# Stepwise redesign of a nanobody against a transposon-transfer assisting protein

The target is the transposon-transfer assisting protein from Stomatobaculum.

Target sequence: MAFSIEERTLIELYSDLESPSLEKVMQNTERNLPAIEDSELVEQLTSLLHKLSALTDADFRKIDFTDIIGY

Starting nanobody, with both chains numbered sequentially as shown: QVKLEESGGGSVQTGGSLRLTCAASGRTSSITAMGWFRQAPGKEREFVSGIKFIPDSIGYADSVKGRFTISRDNAKNTVDLQMNSLKPEDTAIYYCAARVFLVSGRRVALELYWGQGTQVTVSS

Predicted complex (target, then binder):
Amino acid sequence: MAFSIEERTLIELYSDLESPSLEKVMQNTERNLPAIEDSELVEQLTSLLHKLSALTDADFRKIDFTDIIGY
Amino acid sequence: QVKLEESGGGSVQTGGSLRLTCAASGRTSSITAMGWFRQAPGKEREFVSGIKFIPDSIGYADSVKGRFTISRDNAKNTVDLQMNSLKPEDTAIYYCAARVFLVSGRRVALELYWGQGTQVTVSS
């Protein structure tokens, strides 16, 4: 399953600084959702959570973030 | 635009302590993480410590774990780095960095801003 640059940016946003994992990214995203006022962003994050729920840990580790500006 | 100003650098002997502060101003509501990098002469800039506001997550480089503590003051838009048990190898210019999350319609981006740097010197 392919992820857009926007989806990968959102995954990076909600990734822990140390030892990011699929489970933690989903937990972090779910925890923050109620605080988001932008309805389009809520839609994007909800759709992203659905796509992430279909992944294995191995699939998650294959996602490439090299074109996303990092720390 | 986000502007970052570091303070608290200086000279100290081995085993001493310093506290660095980074103050953010401008469009600070879009900041999602702040942290510290350092660059010693002849070396590449390296990550020291960071704190994400979303998610609430803290990270440290292995070389500083247990000695450095990062903390945040939401009310003042500041991030502090408490540096204890300093060693000569900690000598470097320390840079504050902030990550800004931008949203326009369905487009999202992460941008990185840098402070001017503050010198930390640890003598033997």

All structures and binding effects described here are computed from structural models; none has been measured in an experiment.

## Step 1: F101Y + R106N

Both changes fall in CDR3 of the nanobody. Phe101 packs against the target's Leu10, Leu13 and Leu41, a greasy patch on its helices. Arg106 forms a salt bridge with the target's Glu43 and packs on Gln44, while its backbone hydrogen-bonds to Gln44. F101Y adds a hydroxyl to the aromatic ring, and R106N replaces a long, charged side chain with a short, neutral one.

Predicted affinity decreases sharply, and the working design stays as it was. The model no longer settles on a reliable placement for either new residue, so their contacts can't be read. A plausible reason is that the pair puts a polar group against leucines and removes the positive charge facing Glu43, though the two effects can't be separated here.

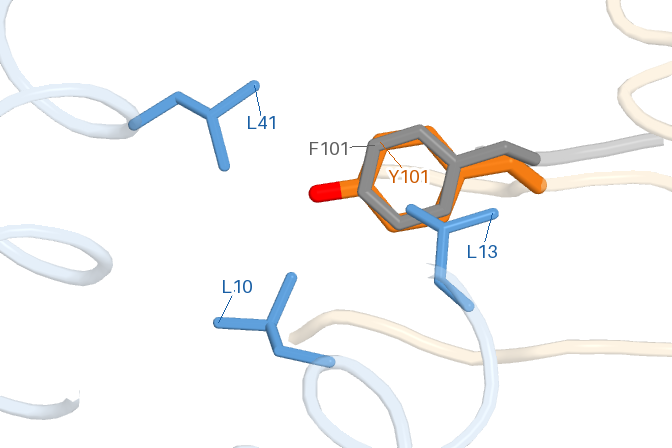
Close-up of F101Y, with the old side chain in gray, the new one in orange and the target's Leu10, Leu13 and Leu41 in blue. Each close-up shows one of several predicted models, with close polar atoms joined by dashes; the text follows the consensus of the predictions, so the two can differ.

## Step 2: G35R + R99Y

Gly35, in CDR1, makes only marginal contact with the target's Tyr71. Arg99, in CDR3, forms a salt bridge with the target's Glu12. The first change introduces a long positive side chain, and the second exchanges one for an aromatic ring.

The modelled interaction is about as strong as before, so neither change is carried forward. Arg35 now forms a salt bridge with Glu12 and packs on the target's Leu17, while Tyr99 packs on Ile69. Elsewhere in the nanobody, Trp114 comes to pack on Tyr71. One charge pair with Glu12 has been exchanged for another, which may be why the balance hardly moves.

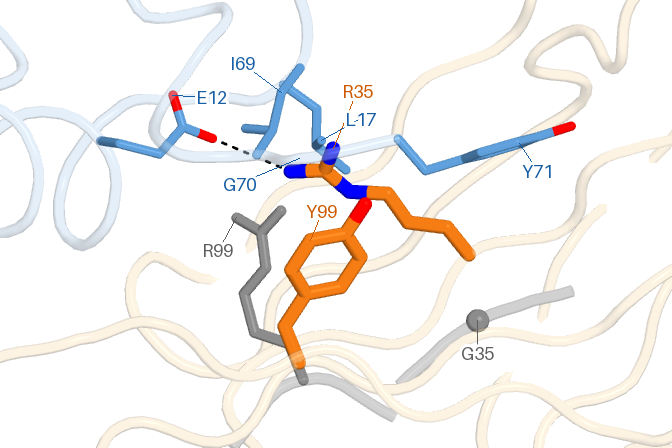
Close-up of R99Y and G35R beside the target's Glu12, Leu17, Ile69, Gly70 and Tyr71.

## Step 3: R99T

This change returns to Arg99 alone, again starting from its salt bridge with the target's Glu12. Threonine is shorter and uncharged, so it cannot keep that pairing.

The expected binding strength is essentially unchanged, and the working design keeps Arg99. Thr99 has no steady contact with the target at all. Losing the salt bridge without a clear penalty suggests that it contributes little overall, perhaps because charged groups must give up some of their water to pair.

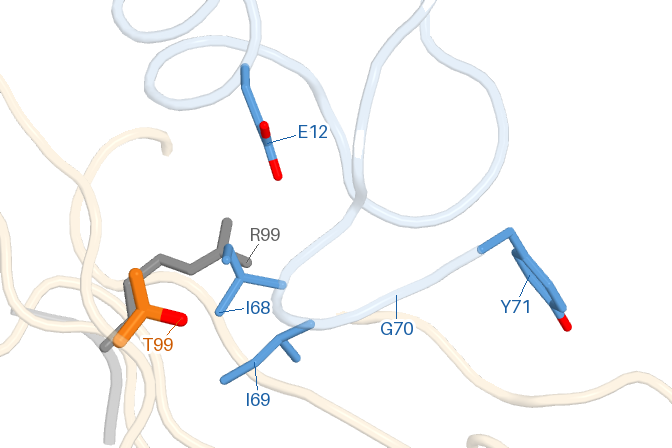
Close-up of R99T beside the target's Glu12, Ile68, Ile69, Gly70 and Tyr71.

## Step 4: T32S + I58T

Thr32, in CDR1, packs on the target's Leu13. Ile58, in CDR2, lies at the edge of the interface, just reaching Leu17 and Glu18 in a target loop. T32S removes a methyl group, and I58T makes a greasy side chain smaller and more polar.

The double variant is expected to be a much weaker binder, and both changes are dropped. Neither new residue has a dependable position in the model. Each change trims hydrophobic surface, but the original contacts are too modest to explain so large a drop, and the pair does not show which change matters more.

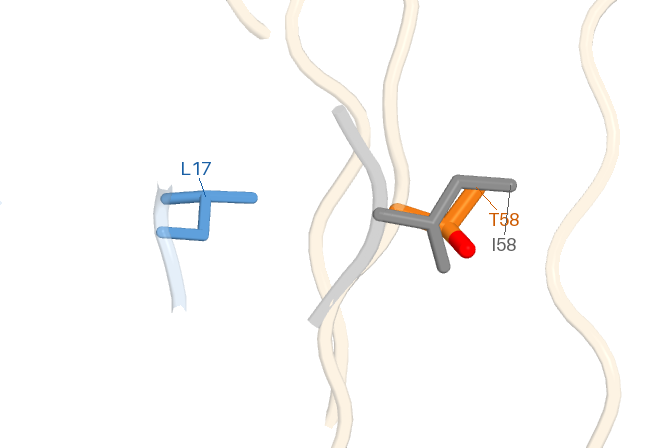
Close-up of I58T laid onto the earlier design's pose, beside the target's Leu17.

## Step 5: V103K + V108L

Two CDR3 valines change together. Val103 makes slight contact with the target's Asp38 and Leu41. Val108 packs on Glu6, Thr9 and Leu10 along a target helix. V103K brings in length and positive charge, while V108L makes a hydrophobic side chain somewhat larger.

Predicted affinity increases by a large margin, and both changes enter the working design. Lys103 forms salt bridges with Asp38 and Glu40 and packs on Asp38 and Leu41. Leu108 keeps the contacts valine had and adds Leu41. The likely reason is a good match on both counts, positive charge beside acidic residues and more greasy surface beside leucines, but the gain belongs to the pair.

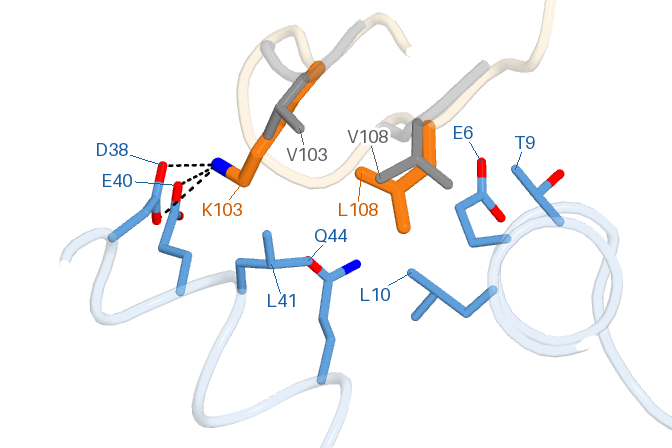
Close-up of V108L and V103K beside the target's Glu6, Thr9, Leu10, Asp38, Glu40, Leu41 and Gln44.

## Step 6: L108P

The new Leu108 is now tested by itself. In the working design it packs on the target's Glu6, Thr9, Leu10 and Leu41. Proline is still nonpolar, but it is smaller and its ring makes it rigid.

The modelled interaction gets weaker, so Leu108 stays. Pro108 still packs on Glu6, Thr9 and Leu10 but no longer on Leu41. With only this residue altered, the result points to position 108 itself, and the smaller hydrophobic surface offered to the target is a reasonable explanation.

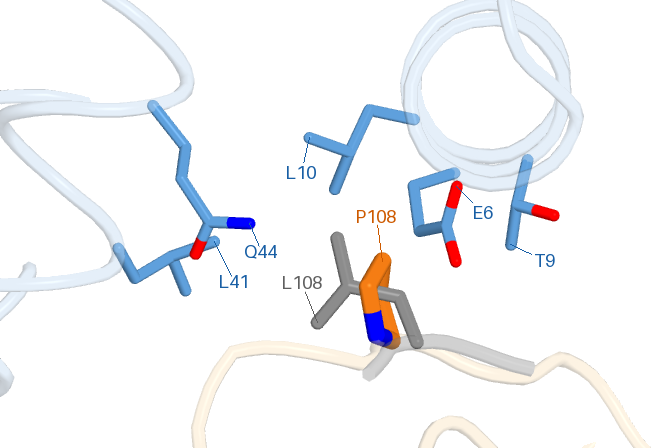
Close-up of L108P beside the target's Glu6, Thr9, Leu10, Leu41 and Gln44.

## Step 7: P55I

Pro55, in CDR2, packs on the target's Tyr14, Ser15 and Asn28. Isoleucine replaces the compact proline ring with a branched, flexible hydrophobic side chain.

Predicted affinity increases, and Ile55 joins the working design. Its own contacts do not multiply: it packs on Tyr14 and Asn28, without Ser15. The neighbors change more. Lys52 gains a salt bridge with Glu12 but gives up a side-chain hydrogen bond to the backbone of Leu13; Ser57 gains a hydrogen bond to Asp16; and Leu110 no longer packs on Leu13. The benefit may therefore come mainly from these new polar contacts with acidic residues.

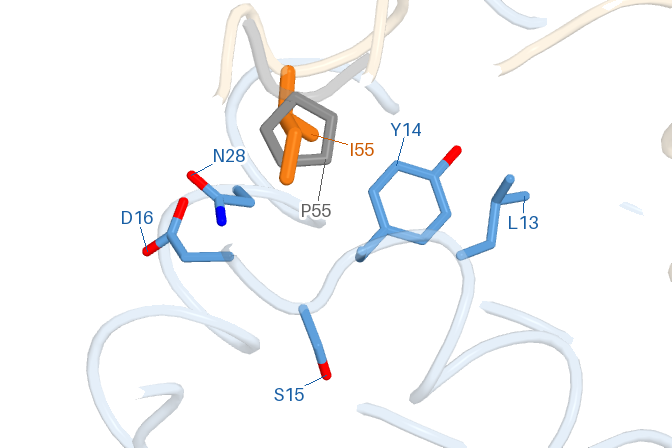
Close-up of P55I beside the target's Leu13, Tyr14, Ser15, Asp16 and Asn28.

## Step 8: G50H

Gly50 sits in CDR2 and has only a marginal contact with the target's Leu17. Histidine puts a sizeable ring where there was no side chain.

This variant is expected to be a weaker binder, and Gly50 is kept. His50 does pack on Leu17 and Tyr71, yet two hydrogen bonds nearby disappear: the one from the Ser57 side chain to the backbone of Leu17, and the one from the Arg99 side chain to the backbone of Ile69. The added bulk probably disturbs its neighbors more than its own packing repays.

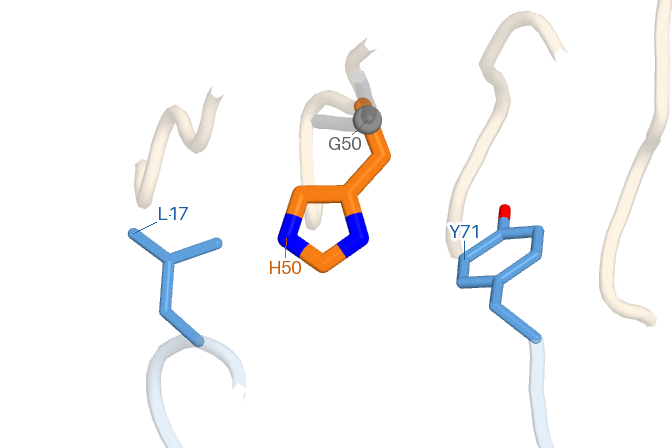
Close-up of G50H beside the target's Leu17 and Tyr71.

## Step 9: I58Y

Position 58 comes up again, this time alone. Ile58 still only grazes the target's Leu17 and Glu18. Tyrosine is larger, aromatic and carries a hydroxyl.

No clear difference in predicted affinity results, and the working design retains Ile58. Tyr58 has the same light contact with Leu17 and Glu18, while Arg99 loses its hydrogen bond to the backbone of Ile69. Since the larger side chain finds no new partner on the target, a near-neutral result is unsurprising.

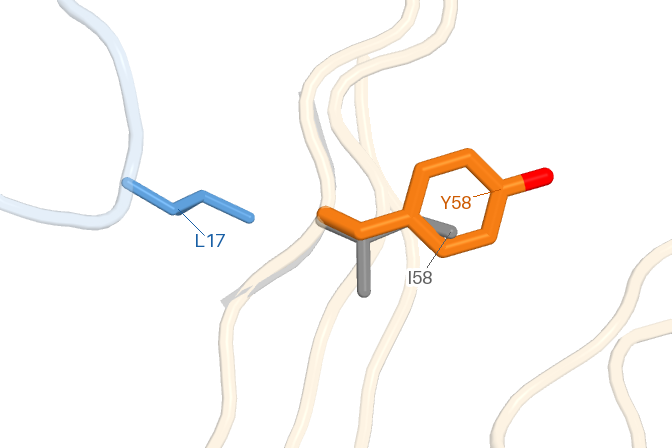
Close-up of I58Y beside the target's Leu17.

## Step 10: A33G + R99Q

Ala33, in CDR1, has no steady contact with the target in the working design. Arg99, in CDR3, packs on the target's Ile69 and hydrogen-bonds through its side chain to that residue's backbone. A33G removes a methyl group; R99Q replaces a charged side chain with a shorter, neutral but still polar one.

The modelled interaction gets stronger, and both changes are carried forward. Gly33 lightly touches Tyr71, and Gln99 packs on it. The framework residue Phe47 also packs on Tyr71, while Leu112 reaches Gly70. A smaller, uncharged pair may let the nanobody close more snugly around the end of the target chain, but neither change can claim the gain alone.

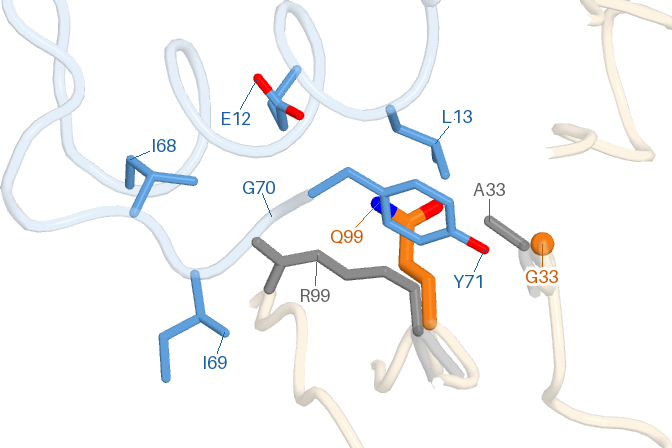
Close-up of R99Q and A33G beside the target's Glu12, Leu13, Ile68, Ile69, Gly70 and Tyr71.

## Step 11: R106N + L110P

In the working design, Arg106 forms salt bridges with the target's Glu40 and Glu43, packs on Glu40 and Gln44, and hydrogen-bonds to Gln44 through its backbone. Leu110, also in CDR3, packs on Thr9 and Glu12. The changes bring in a short neutral side chain and a rigid proline.

Predicted affinity decreases sharply, and both changes are discarded. Asn106 keeps only the backbone hydrogen bond to Gln44. Pro110 packs on Thr9 and Ile68, no longer on Glu12. Gln99 gains a hydrogen bond to Glu12 and packing on Ile68, and Phe47 now packs on Gly70, but Ser57 stops packing on Asp16 and Leu112 loses Gly70. The missing positive charge beside two glutamates probably contributes, although L110P may share the blame.

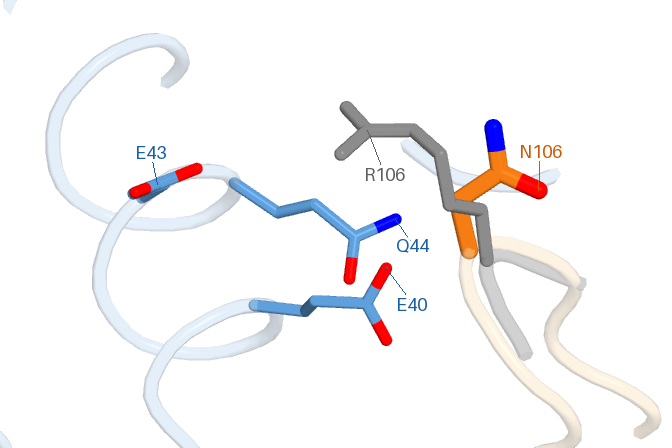
Close-up of R106N beside the target's Glu40, Glu43 and Gln44.

## Step 12: S57L + I58V

Ser57, in CDR2, uses its side chain to hydrogen-bond both to the target's Asp16 and to the backbone of Leu17, and it packs on Asp16. Its neighbor Ile58 remains at the margin, near Leu17 and Glu18. S57L exchanges a small polar side chain for a larger greasy one, while I58V is a slight trim.

The pair is expected to be a weaker binder, so Ser57 and Ile58 remain. Leu57 packs on Asp16 and Leu17, and Val58 barely reaches Leu17. Lys52 gains a hydrogen bond to the backbone of Leu13 but loses its salt bridge with Glu12; Ile54 gains a backbone hydrogen bond to Asn32; and Phe47 leaves Tyr71. Leucine's side chain cannot form the hydrogen bonds that serine made, a likely part of the cost.

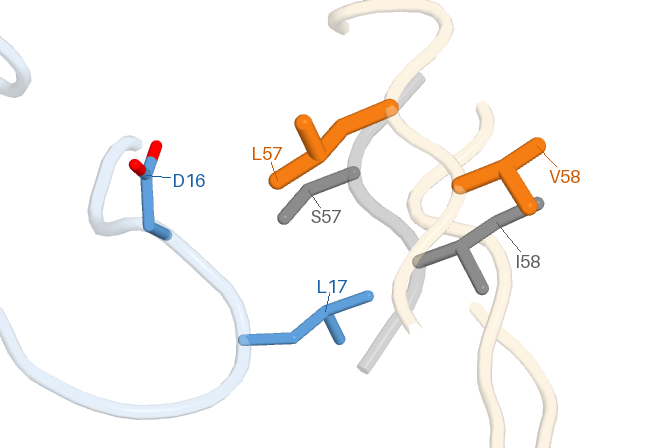
Close-up of S57L and I58V beside the target's Asp16 and Leu17.

## Step 13: A109R

Ala109, in CDR3, sits between two residues that pack on the target but itself only brushes Thr9. Arginine is far longer and positively charged.

Predicted affinity holds about level, and Ala109 is retained. Arg109 still does no more than brush Thr9, though the neighboring Leu108 now packs on Leu41 as well. The new charge finds no acidic partner on the target, which fits the lack of a clear gain.

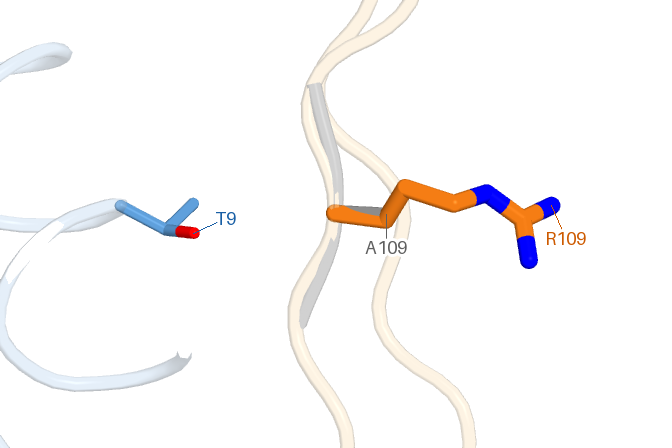
Close-up of A109R beside the target's Thr9.

## Step 14: F101M + R106H

Phe101 still packs on the target's Leu10, Leu13 and Leu41, and Arg106 still pairs with Glu40 and Glu43 while packing on Glu40 and Gln44. F101M keeps a hydrophobic side chain but loses the aromatic ring. R106H substitutes a shorter side chain that is only partly charged at neutral pH.

The modelled interaction gets weaker, and the working design is unchanged. Met101 packs on Leu13 alone. His106 has backbone hydrogen bonds to Glu40 and Gln44 but no salt bridge. Further losses include Ile54 on Leu13, Lys103 packing on Asp38, and Leu112 on Gly70. Reduced hydrophobic contact and weaker charge pairing both fit the result, with no way to apportion them.

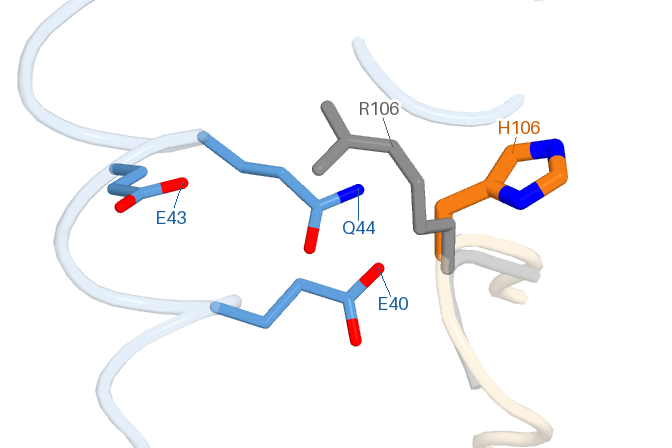
Close-up of R106H beside the target's Glu40, Glu43 and Gln44.

## Step 15: F101L + K103V

Here Phe101, with its three leucine contacts, changes together with Lys103, which forms salt bridges with the target's Asp38 and Glu40 and packs on Asp38 and Leu41. F101L offers a smaller, nonaromatic side chain, and K103V restores the valine of the starting nanobody.

Predicted affinity decreases, and neither change is adopted. Leu101 makes only faint contact with Thr9 and Leu13, Val103 barely meets Asp38, and Leu112 no longer packs on Gly70. The pair gives up both greasy surface and a positive charge next to acidic residues, a sensible joint explanation.

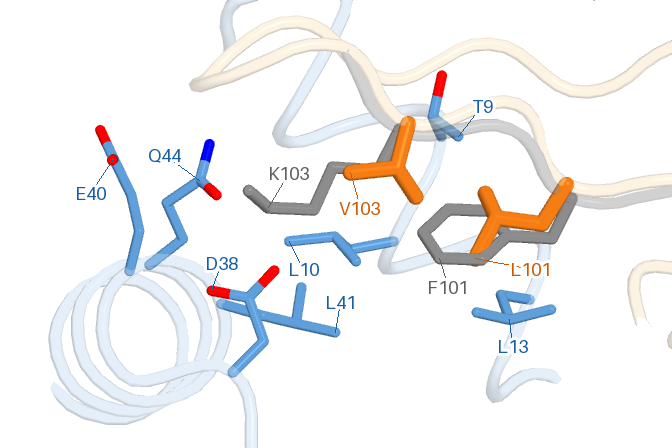
Close-up of K103V and F101L beside the target's Thr9, Leu10, Leu13, Asp38, Glu40, Leu41 and Gln44.

## Step 16: K52F

Lys52, in CDR2, is heavily engaged. Its side chain forms a salt bridge with the target's Glu12, hydrogen-bonds to the backbone of Glu12 and Ser15, and packs on Leu17. Phenylalanine keeps the bulk but has neither charge nor hydrogen-bonding groups.

The variant is expected to be a much weaker binder, and Lys52 stays in place. Phe52 has no trustworthy position in the model, so its new contacts remain unknown. As the only change made, it implicates this position directly, and the lost polar and charged contacts are the probable cause.

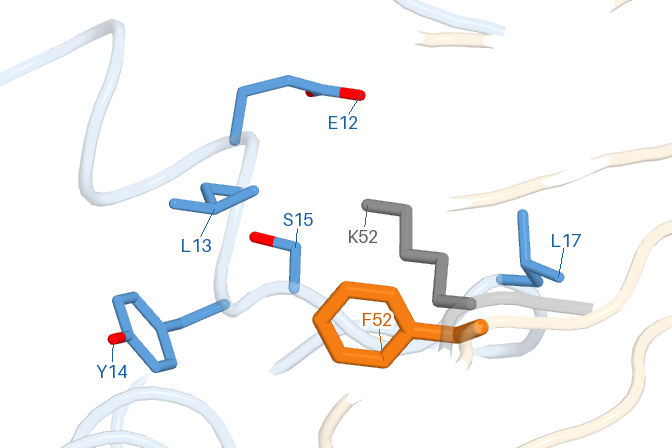
Close-up of K52F laid onto the earlier design's pose, beside the target's Glu12, Leu13, Tyr14, Ser15 and Leu17.

## Step 17: G59F

Gly59, in CDR2, has slight contact with the target's Leu17 and Glu18. Phenylalanine adds a large hydrophobic ring at this spot.

Predicted affinity decreases sharply, and Gly59 is kept. The new ring actually packs on Asp16, Leu17 and Glu18. Around it, however, Lys52 loses its salt bridge with Glu12 while gaining a hydrogen bond to the backbone of Leu13, Ser57 loses its hydrogen bond to Asp16, and Phe47 leaves Tyr71. The extra bulk seems to cost more in displaced neighbors than it earns in packing.

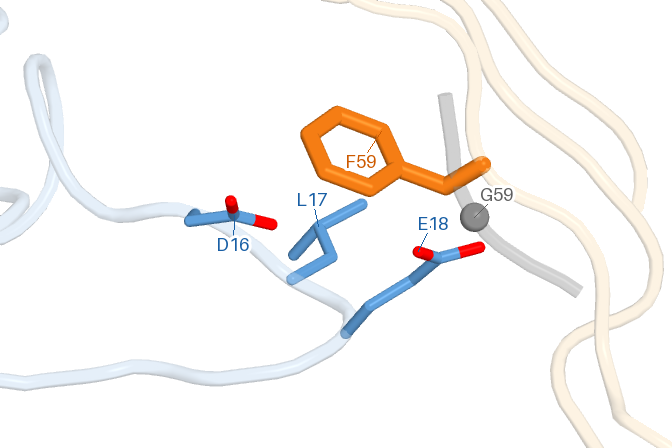
Close-up of G59F beside the target's Asp16, Leu17 and Glu18.

## Step 18: I58V + G59Y

Ile58 and Gly59 both lie lightly against the target's Leu17 and Glu18. I58V removes a little hydrophobic surface, while G59Y adds a ring that, unlike phenylalanine's, carries a hydroxyl.

The modelled interaction gets weaker, and the working design keeps both original residues. Val58 loses steady contact. Tyr59 hydrogen-bonds to Asp16 and packs on Asp16, Leu17 and Glu18. Even so, Lys52 trades its salt bridge with Glu12 for a hydrogen bond to the backbone of Leu13, Ser57 loses its hydrogen bond to Asp16, and Phe47 leaves Tyr71. Crowding by the new ring is again a likely factor, with I58V a possible contributor.

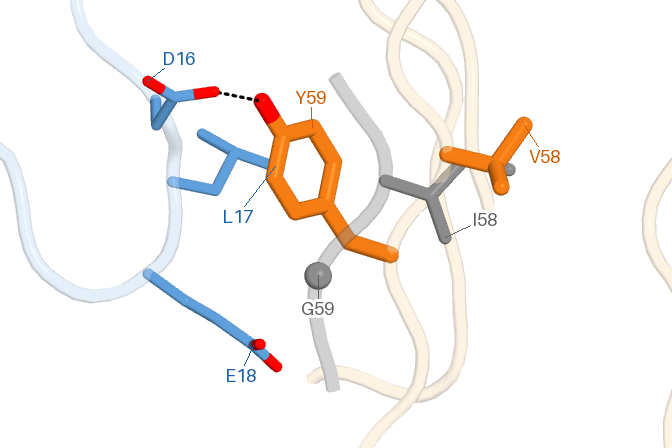
Close-up of G59Y and I58V beside the target's Asp16, Leu17 and Glu18.

## The final design

The best design overall is the one reached at step 10. It differs from the starting nanobody by A33G + P55I + R99Q + V103K + V108L, and its predicted affinity is far higher. Whether it binds in reality is unknown.

Final nanobody: QVKLEESGGGSVQTGGSLRLTCAASGRTSSITGMGWFRQAPGKEREFVSGIKFIIDSIGYADSVKGRFTISRDNAKNTVDLQMNSLKPEDTAIYYCAAQVFLKSGRRLALELYWGQGTQVTVSS

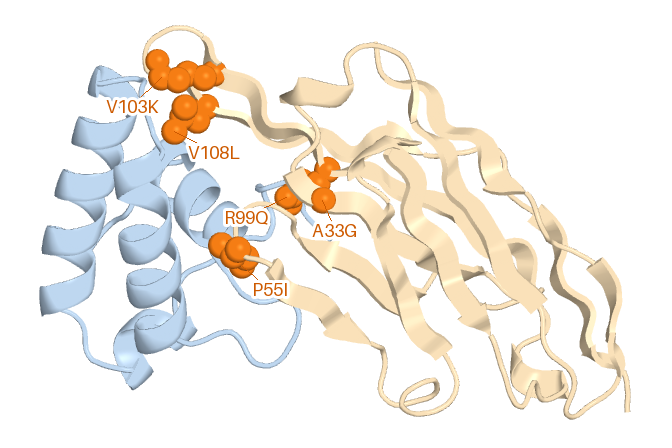
The whole final complex, with the target in pale blue, the nanobody in pale orange and the side chains that differ from the start as orange spheres.

## What this target wants from a binder

The predictions favor a greasy center ringed by positive charge. In CDR3, position 101 favors phenylalanine against the target's Leu10, Leu13 and Leu41; tyrosine, methionine and leucine all fare worse, though always alongside a second change. Position 108 favors leucine near Glu6, Thr9 and Leu10, with proline worse on its own.

The acidic residues call for basic partners. Lys52 beside Glu12 has the clearest support, since replacing it alone is predicted to be very costly. Arg106 beside Glu40 and Glu43, and Lys103 beside Asp38 and Glu40, are also favored, but only paired changes test them. Positive charge is no universal remedy: Arg99 is dispensable despite its early salt bridge with Glu12, and arginine at position 109 adds nothing clear.

In CDR2, isoleucine is favored at position 55 against Tyr14 and Asn28. A small polar serine suits position 57 near Asp16 and Leu17, although its replacement was tested only together with I58V. Positions 50 and 59 favor glycine: larger side chains there gain contacts of their own while neighboring ones are lost. Position 58 tolerates tyrosine, and its other variants came only in weaker pairs.

Around Tyr71, at the end of the target chain, the combination of Gly33 and Gln99 is favored, without showing which matters more. The broad lesson is to keep the hydrophobic center, match the acidic rim with positive charge, and avoid bulk where glycine lets the neighbors do their work.